# Nanobody replacements against a Micrococcales ubiquitin-like domain

The target is a ubiquitin-like domain-containing protein from Micrococcales, and the sequence used here may be just one domain of it. The site in question combines a helical surface with neighbouring strands.

Target sequence: MPDRHIDISLEFNGQQLDLRVPTAVTLLRLSELIGTVLAQRGIRMPPRWRLRLKDKALALGDYDVIDDFPVGDGDVFQVVSAAD

Starting nanobody (VHH): EVQLVESGGRLVRTGGSLRLSCAASGFTLRNYVVGWFRQAPGKEREVVAAILYKVDMETHASFVKGRFTISRDNAKNTVYLQMNSLKPEDTAVYYCAAQEVNDDGSGVPEEYWGQGTQVTVSS

Predicted structure:
Amino acid sequence: MPDRHIDISLEFNGQQLDLRVPTAVTLLRLSELIGTVLAQRGIRMPPRWRLRLKDKALALGDYDVIDDFPVGDGDVFQVVSAAD
Amino acid sequence: EVQLVESGGRLVRTGGSLRLSCAASGFTLRNYVVGWFRQAPGKEREVVAAILYKVDMETHASFVKGRFTISRDNAKNTVYLQMNSLKPEDTAVYYCAAQEVNDDGSGVPEEYWGQGTQVTVSS
Repeated sequence: MPDRHIDISLEFNGQQLDLRVPTAVTLLRLSELIGTVLAQRGIRMPPRWRLRLKDKALALGDYDVIDDFPVGDGDVFQVVSAAD
Repeated sequence: EVQLVESGGRLVRTGGSLRLSCAASGFTLRNYVVGWFRQAPGKEREVVAAILYKVDMETHASFVKGRFTISRDNAKNTVYLQMNSLKPEDTAVYYCAAQEVNDDGSGVPEEYWGQGTQVTVSS
């Protein structure tokens, strides 16, 4: 199968950023990639943060591969602070 | 010698299309996030689109709303910005910048900028 990308939005601090992201990655890897792109915009993430799907009854763990789940174009991920 | 060189900026009519190029020399873009930025006179510089070169992860500003597409050509060490449905408000100097990926969260990542290319969209 060719590498698949989806068009999503990232919600952070009341703002949205449109992203085209690969789906053959874990949620943790996706978080790392997003953090890299946000750094170019001068956005510093909280020390501990994670991604959470908005308005879906679908909870992904760090090692879940996005491609294995019904996550697609138009979905919104929120940046949330992880509890210590 | 490290350089980013933009090209392709010119005068186009409203509704027209234009492709900007950003060619890197002296280093490979593989470990960089490459972005297109624009600045109109009297306004702050704003990001238009960015690509994490290695994995082809792209972001676009909401104000371009599918009109602009960032892309890469691995063989040419080059990033492009395809600009369609151009509007007068897209008139600006467009800059290409490459920022080194630094995942440890410390220090200031190495950053390179081109000199800019003028895009003018007429009525």

The target's helical surface includes the nonpolar Leu33, Ile34, Val37 and Leu38 and the polar Arg29, Thr36, Gln40 and Arg41. Its strands contribute His5 and the stretch from Asp18 to Pro22. Numbering runs sequentially along each chain, with no antibody scheme. All structures and binding effects here come from calculation, not experiment. A script chooses the replacements, and each mutant is built on and compared with the running best.

## Binder positions 52 and 30

The first mutant carries Leu52→His in CDR2. The starting design has no reliable placement on the target, so Leu52 has no contacts to assign. The replacement is predicted to be harmful and is dropped. The mutant cannot be placed reliably either, which leaves the result unexplained.

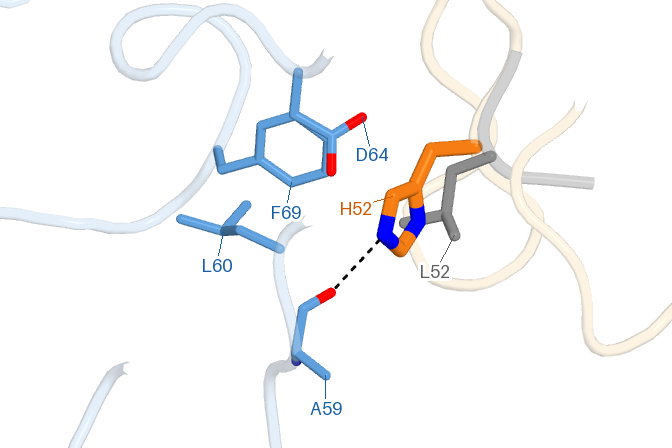
Leu52→His, with the old binder laid onto the new pose, showing the old side chain in gray, the new one in orange and target Ala59, Leu60, Asp64 and Phe69 in blue. Throughout, dashed lines are the polar contacts of just the one model drawn; the text follows the consensus of the predictions, so the two can differ.

Arg30→Gly removes a long, charged CDR1 side chain whose partners are likewise unknown. Predicted binding is essentially unchanged, and the starting design remains the running best. The pose is still uncertain.

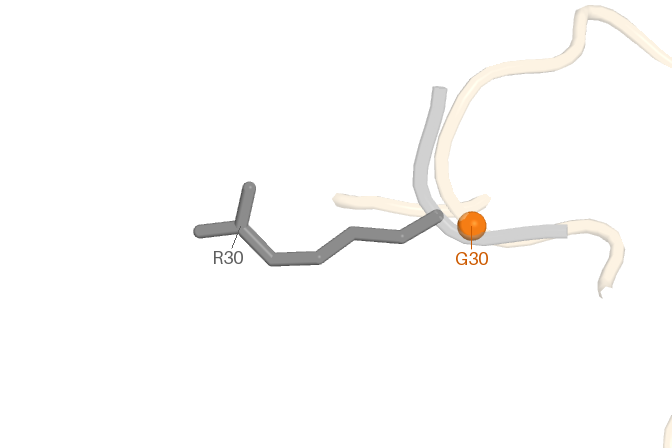
Arg30→Gly, with no target residue near enough to draw.

## CDR2 between the target's strands and helix

Met57→Leu exchanges a flexible CDR2 side chain, again without assignable contacts, for a branched one. This mutant is predicted to bind far more tightly and becomes the running best. A well-defined pose appears, with Leu57 against target Val21, Pro22, Leu33, Ile34 and Val37. These form a hydrophobic patch where strand meets helix, and leucine probably fills it while giving up less freedom of motion than methionine would.

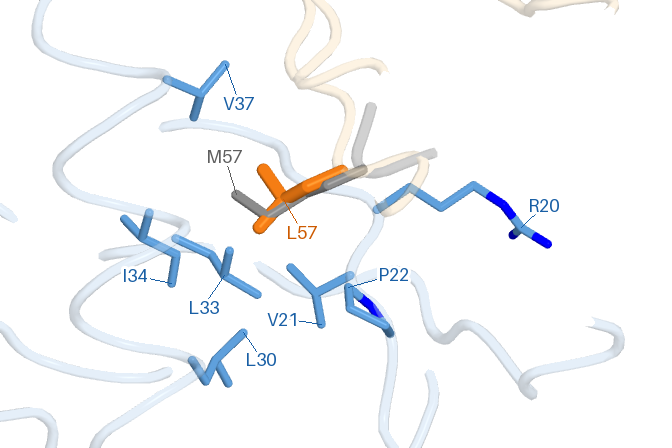
Met57→Leu among target Val21, Pro22, Leu33, Ile34 and Val37.

Next door is Glu58→Thr. Binder Glu58 lies against target Arg20, and their backbones share a hydrogen bond. The calculation favors the replacement, so it is carried forward. Thr58 keeps the hydrogen bond without the packing. Losing an acid beside an arginine might look costly, but threonine suits an extended backbone and may steady the pairing with the target strand.

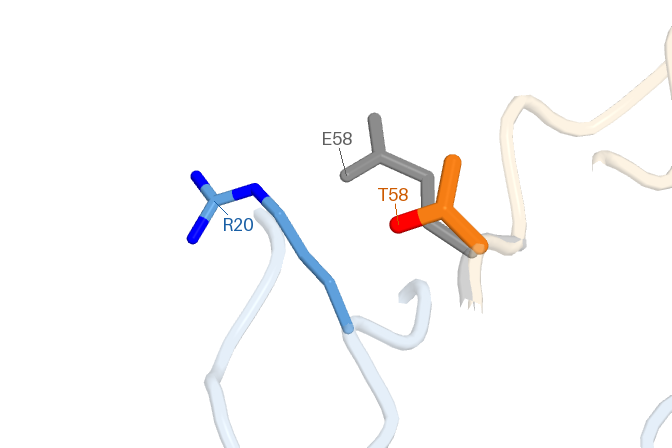
Glu58→Thr beside target Arg20.

Leu57→Phe enlarges the side chain that, in the running best, rests on target Val21, Pro22, Leu33 and Val37. Predicted binding is greatly reduced, and Leu57 stays. The binder no longer has a dependable pose, suggesting that the patch cannot accommodate a rigid ring, however hydrophobic.

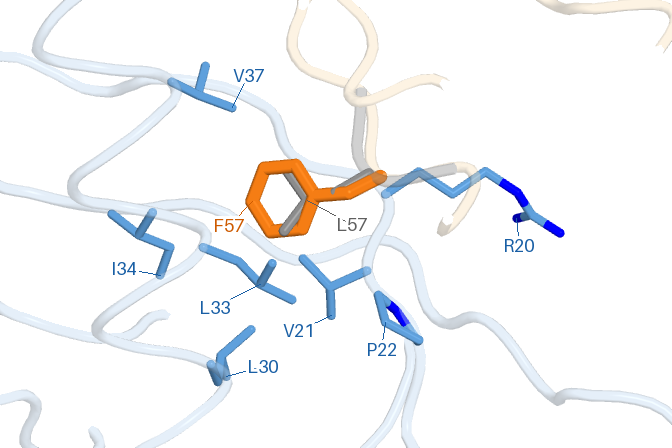
Leu57→Phe with target Val21, Pro22, Leu33, Ile34 and Val37.

Thr58→Trp/Thr59→Glu alters adjacent positions. Binder Thr58 pairs with the backbone of target Arg20, while binder Thr59 hydrogen-bonds to the target's Asp18 backbone and Arg41 and packs against its Leu19 and Arg41. The pair is strongly disfavored by the calculation and is discarded. Trp58 retains the backbone bond and leans on target Arg20. Glu59 trades threonine's hydrogen bonds for a salt bridge to target Arg41 and touches target Val37 and Leu38. These contacts look plausible, and this mutant alone cannot assign the loss to either replacement.

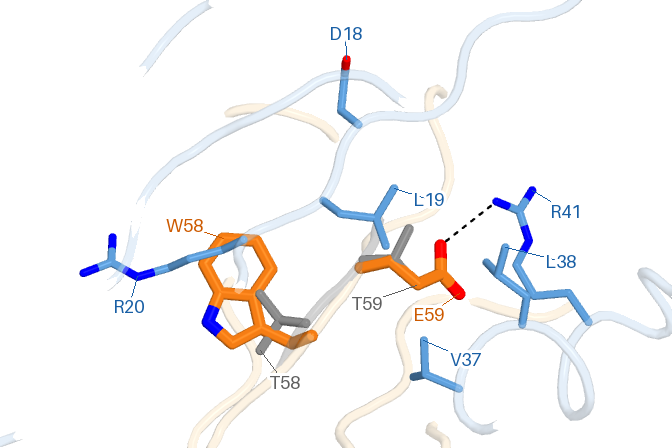
Thr58→Trp/Thr59→Glu with target Asp18, Leu19, Arg20, Val37, Leu38 and Arg41.

Leu57→Met/Thr58→Ile changes both the residue on the hydrophobic patch and the one paired with target Arg20. The mutant is predicted to bind much more weakly and is set aside. Met57 still covers the patch, Ile58 keeps the backbone bond and adds packing on Arg20, and binder Asp56 gains a salt bridge to that arginine. However, binder Val33, Phe37 and Thr59 lose their packing on target Val37, Gln40 and Leu19, respectively. The binder may be seated less well overall, though neither replacement is isolated as the cause.

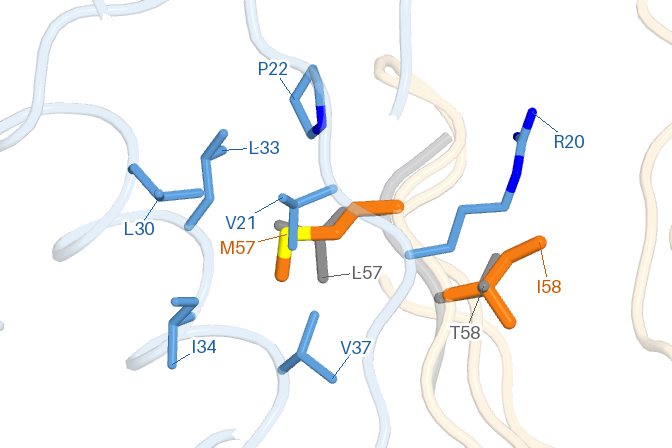
Leu57→Met/Thr58→Ile with target Arg20, Val21, Pro22, Leu33 and Val37.

Asp56→Gly strips the side chain from a residue whose backbone hydrogen-bonds to target His5. Predicted binding is reduced, so Asp56 is retained. Gly56 only grazes target His5 and Arg20, and binder Phe37 leaves target Gln40. Glycine has the same backbone groups, so the bond is probably lost through a looser or reshaped loop.

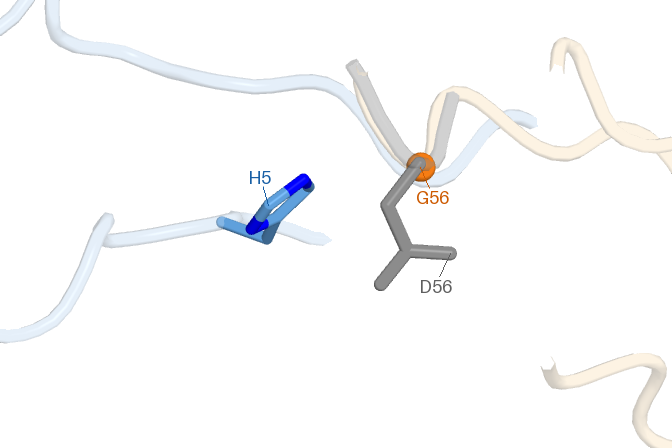
Asp56→Gly beside target His5.

## CDR1 and CDR2 along the target helix

Val33→Ser makes a CDR1 position smaller and polar. Binder Val33 sits against target Thr36, Val37 and Gln40, with a hydrogen bond from its backbone to Gln40. The replacement is predicted to be very harmful and is not kept. No trustworthy pose remains, which suggests that valine's nonpolar contact helps locate the binder on the helix.

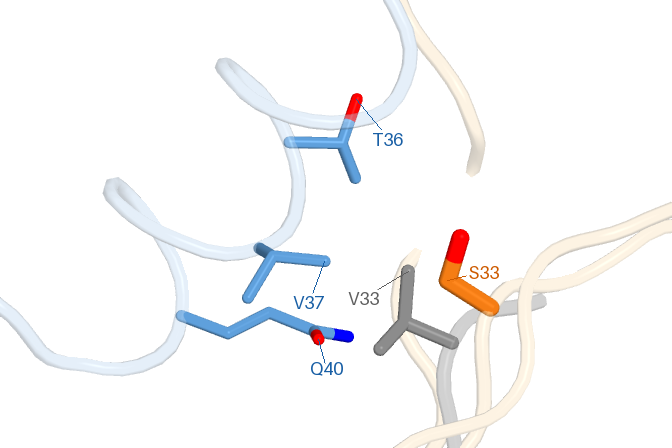
Val33→Ser facing target Thr36, Val37 and Gln40.

Val34→Ser applies the same change to the next binder residue, which only brushes target Gln40. It is disfavored by the calculation, and valine stays. Ser34 makes no lasting contact with the target. So little contact is lost that the cause may be internal, with valine perhaps supporting CDR1 from within the nanobody.

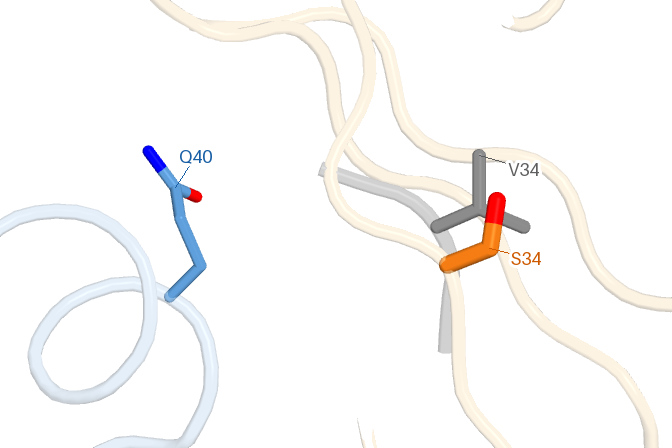
Val34→Ser near target Gln40.

Leu52→Phe revisits a CDR2 residue that now lies on target Leu33 and Val37. Predicted binding is sharply reduced, leaving the running best as it is. Phe52 touches both residues and target Thr36 too, but binder Phe37 loses its contact with target Gln40. The larger ring may prop the surfaces apart elsewhere.

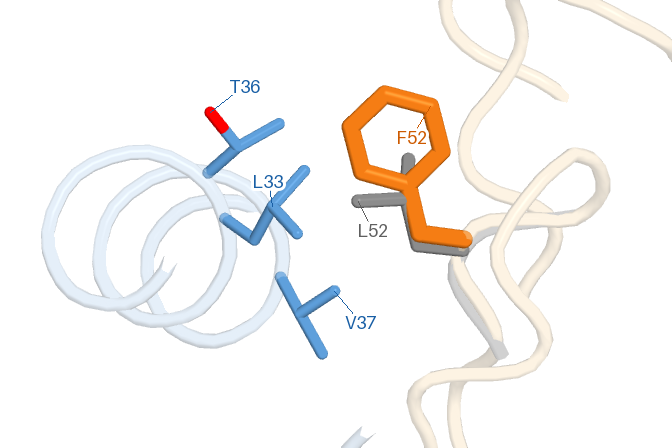
Leu52→Phe against target Leu33, Thr36 and Val37.

Thr59→Ala removes the hydroxyl from a residue that hydrogen-bonds to the target's Asp18 backbone and Arg41 and also contacts its Leu19. The mutant is predicted to bind more weakly and is dropped. Ala59 makes only glancing contact with target Asp18, Leu19 and Val37, and binder Phe37 again parts from target Gln40. Binder His60 gains a backbone pairing with target Asp18, and binder Gln99 reaches target Gln40, but these apparently do not make up for the loss of threonine's bridge between strand and helix.

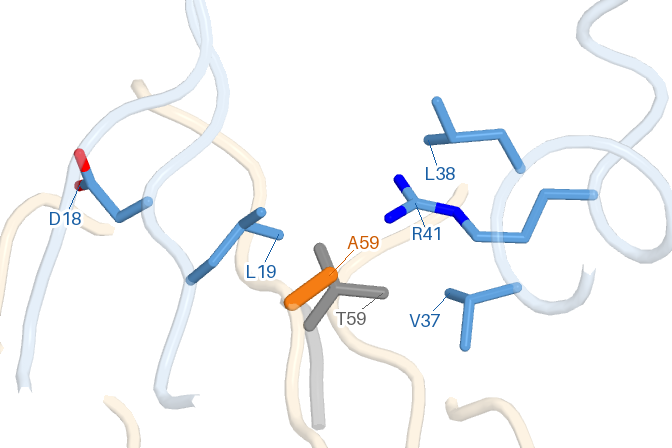
Thr59→Ala with target Asp18, Leu19, Val37, Leu38 and Arg41.

Thr59→Glu, this time alone, puts an acid in place of that same bridge to target Asp18, Leu19 and Arg41. It is predicted to be harmless but no real gain, so Thr59 remains. Glu59 lies along target Leu19, Val37, Leu38 and Arg41 and forms a salt bridge with the arginine, while binder His60 pairs with the backbone of target Asp18. These contacts probably offset the lost hydrogen bonds. The result also points to Trp58, alone or in combination with Glu59, as the liability in Thr58→Trp/Thr59→Glu.

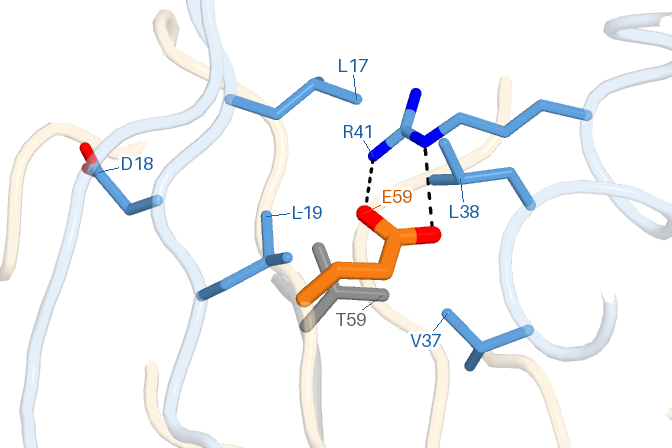
Thr59→Glu with target Asp18, Leu19, Val37, Leu38 and Arg41.

Leu52→Tyr places a hydroxyl-bearing ring where leucine meets target Leu33 and Val37. The calculation strongly disfavors it, and Leu52 is kept. The mutant's placement on the target is uncertain. Since phenylalanine also fares badly here, ring size and shape are a likelier cause than the hydroxyl alone.

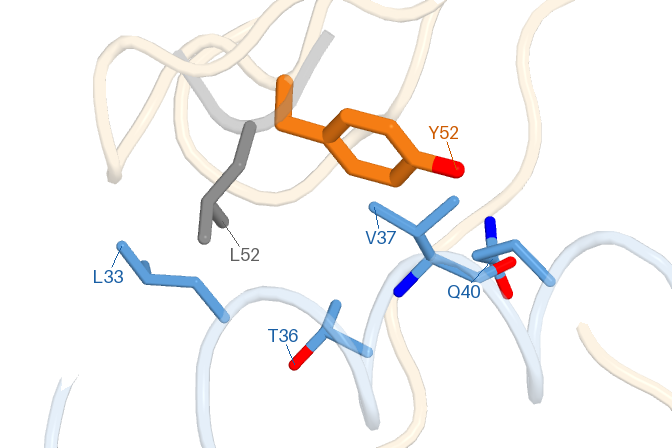
Leu52→Tyr with target Leu33, Thr36, Val37 and Gln40.

## CDR3 and the base of CDR2

Gly107→Pro/Val108→Gly changes CDR3 residues that have no persistent contact with the target. Predicted binding is improved, and the mutant becomes the running best. Neither new residue settles against the target. Elsewhere, binder Ala50 now meets target Gln40, binder Thr59 meets target Val37, and the backbone of binder Asp103 hydrogen-bonds to target Arg29, while binder Val33 loses its backbone bond to Gln40. Proline restricts a backbone and glycine permits tight turns, so the pair may act by reshaping the loop. Their separate contributions are unknown.

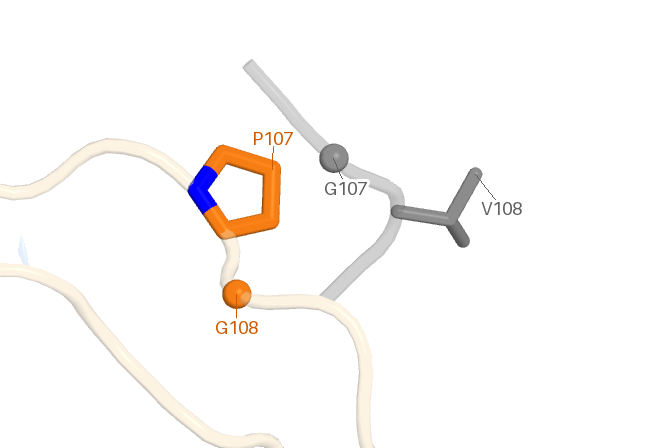
Gly107→Pro/Val108→Gly, with the old binder laid onto the new pose and no target residue near enough to draw.

Ala50→Trp puts the largest side chain at a CDR2 position that rests against target Gln40. The replacement is predicted to be harmful, and alanine stays. Trp50 reaches target Arg41 instead, while binder Val33 comes away from target Thr36 and Val37 and binder Phe37 from target Gln40. The bulky ring likely acts as a wedge between binder and helix.

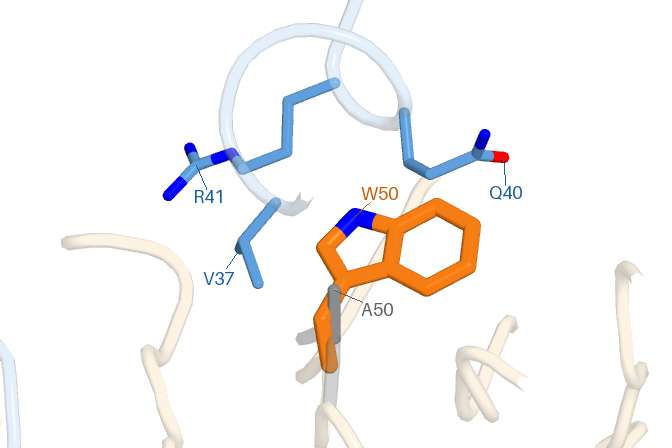
Ala50→Trp with target Val37, Gln40 and Arg41.

Asp103→Ile gives a nonpolar side chain to the CDR3 residue whose backbone bonds to target Arg29. Predicted binding is about the same, and the replacement is not adopted. Ile103 scarcely reaches Arg29, suggesting that this peripheral hydrogen bond contributes little.

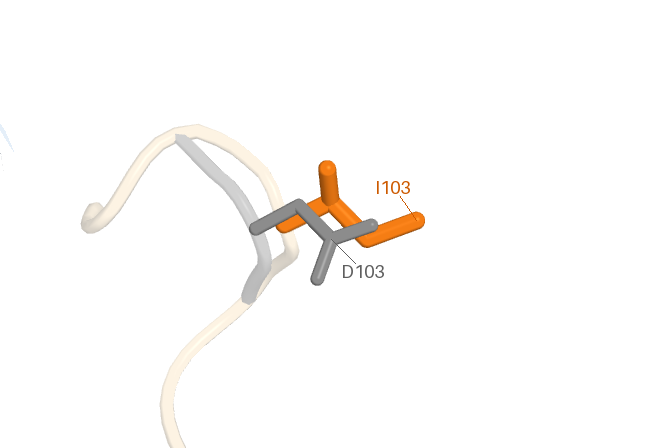
Asp103→Ile, with no target residue close enough to show.

## The whole interface

The best design overall carries Met57→Leu/Glu58→Thr/Gly107→Pro/Val108→Gly. It is predicted to bind far more tightly than the starting design, and its interface is modelled with confidence.

Final sequence: EVQLVESGGRLVRTGGSLRLSCAASGFTLRNYVVGWFRQAPGKEREVVAAILYKVDLTTHASFVKGRFTISRDNAKNTVYLQMNSLKPEDTAVYYCAAQEVNDDGSPGPEEYWGQGTQVTVSS

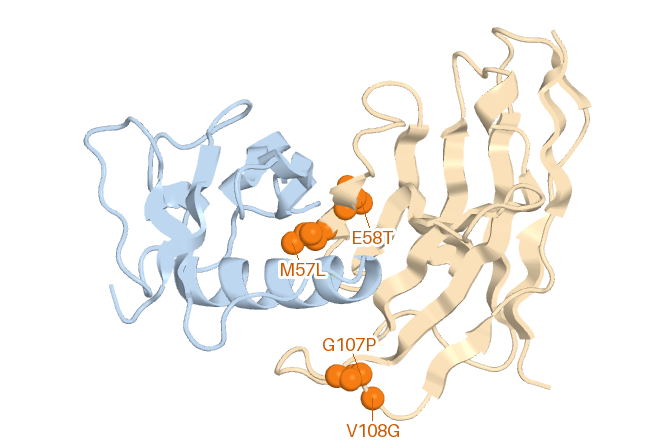
The final complex, with the target in pale blue, the binder in pale orange and the side chains that differ from the start as orange spheres.

The predictions favor a binder that covers the target's hydrophobic surface with medium-sized aliphatic side chains. Binder Leu57 occupies the patch formed by target Val21, Pro22, Leu33 and Val37, while binder Leu52 and Val33 lie along the helix. A small residue at binder position 50 appears to let the surfaces close around target Gln40.

Along the strands, the predictions favor a CDR2 backbone positioned for hydrogen bonding, with binder Asp56 at target His5 and binder Thr58 at target Arg20. Binder position 59 does best with a polar side chain that engages target Arg41, and threonine and glutamate serve about equally. In CDR3, Pro107 with Gly108 is favored as a pair, apparently indirectly. The framework adds modelled contacts, from binder Phe37 to target Gln40, Val47 to Arg41 and Lys65 to Asp18, though no mutant tests them directly.

The predictions argue against aromatic rings at binder positions 50, 52 and 57, and probably 58. They also disfavor methionine at 57, serine at 33 or 34, glycine at 56 and alanine at 59. On this target, a larger side chain that gains a local contact can cost packing elsewhere, and the calculation prefers a close fit across the whole helical face.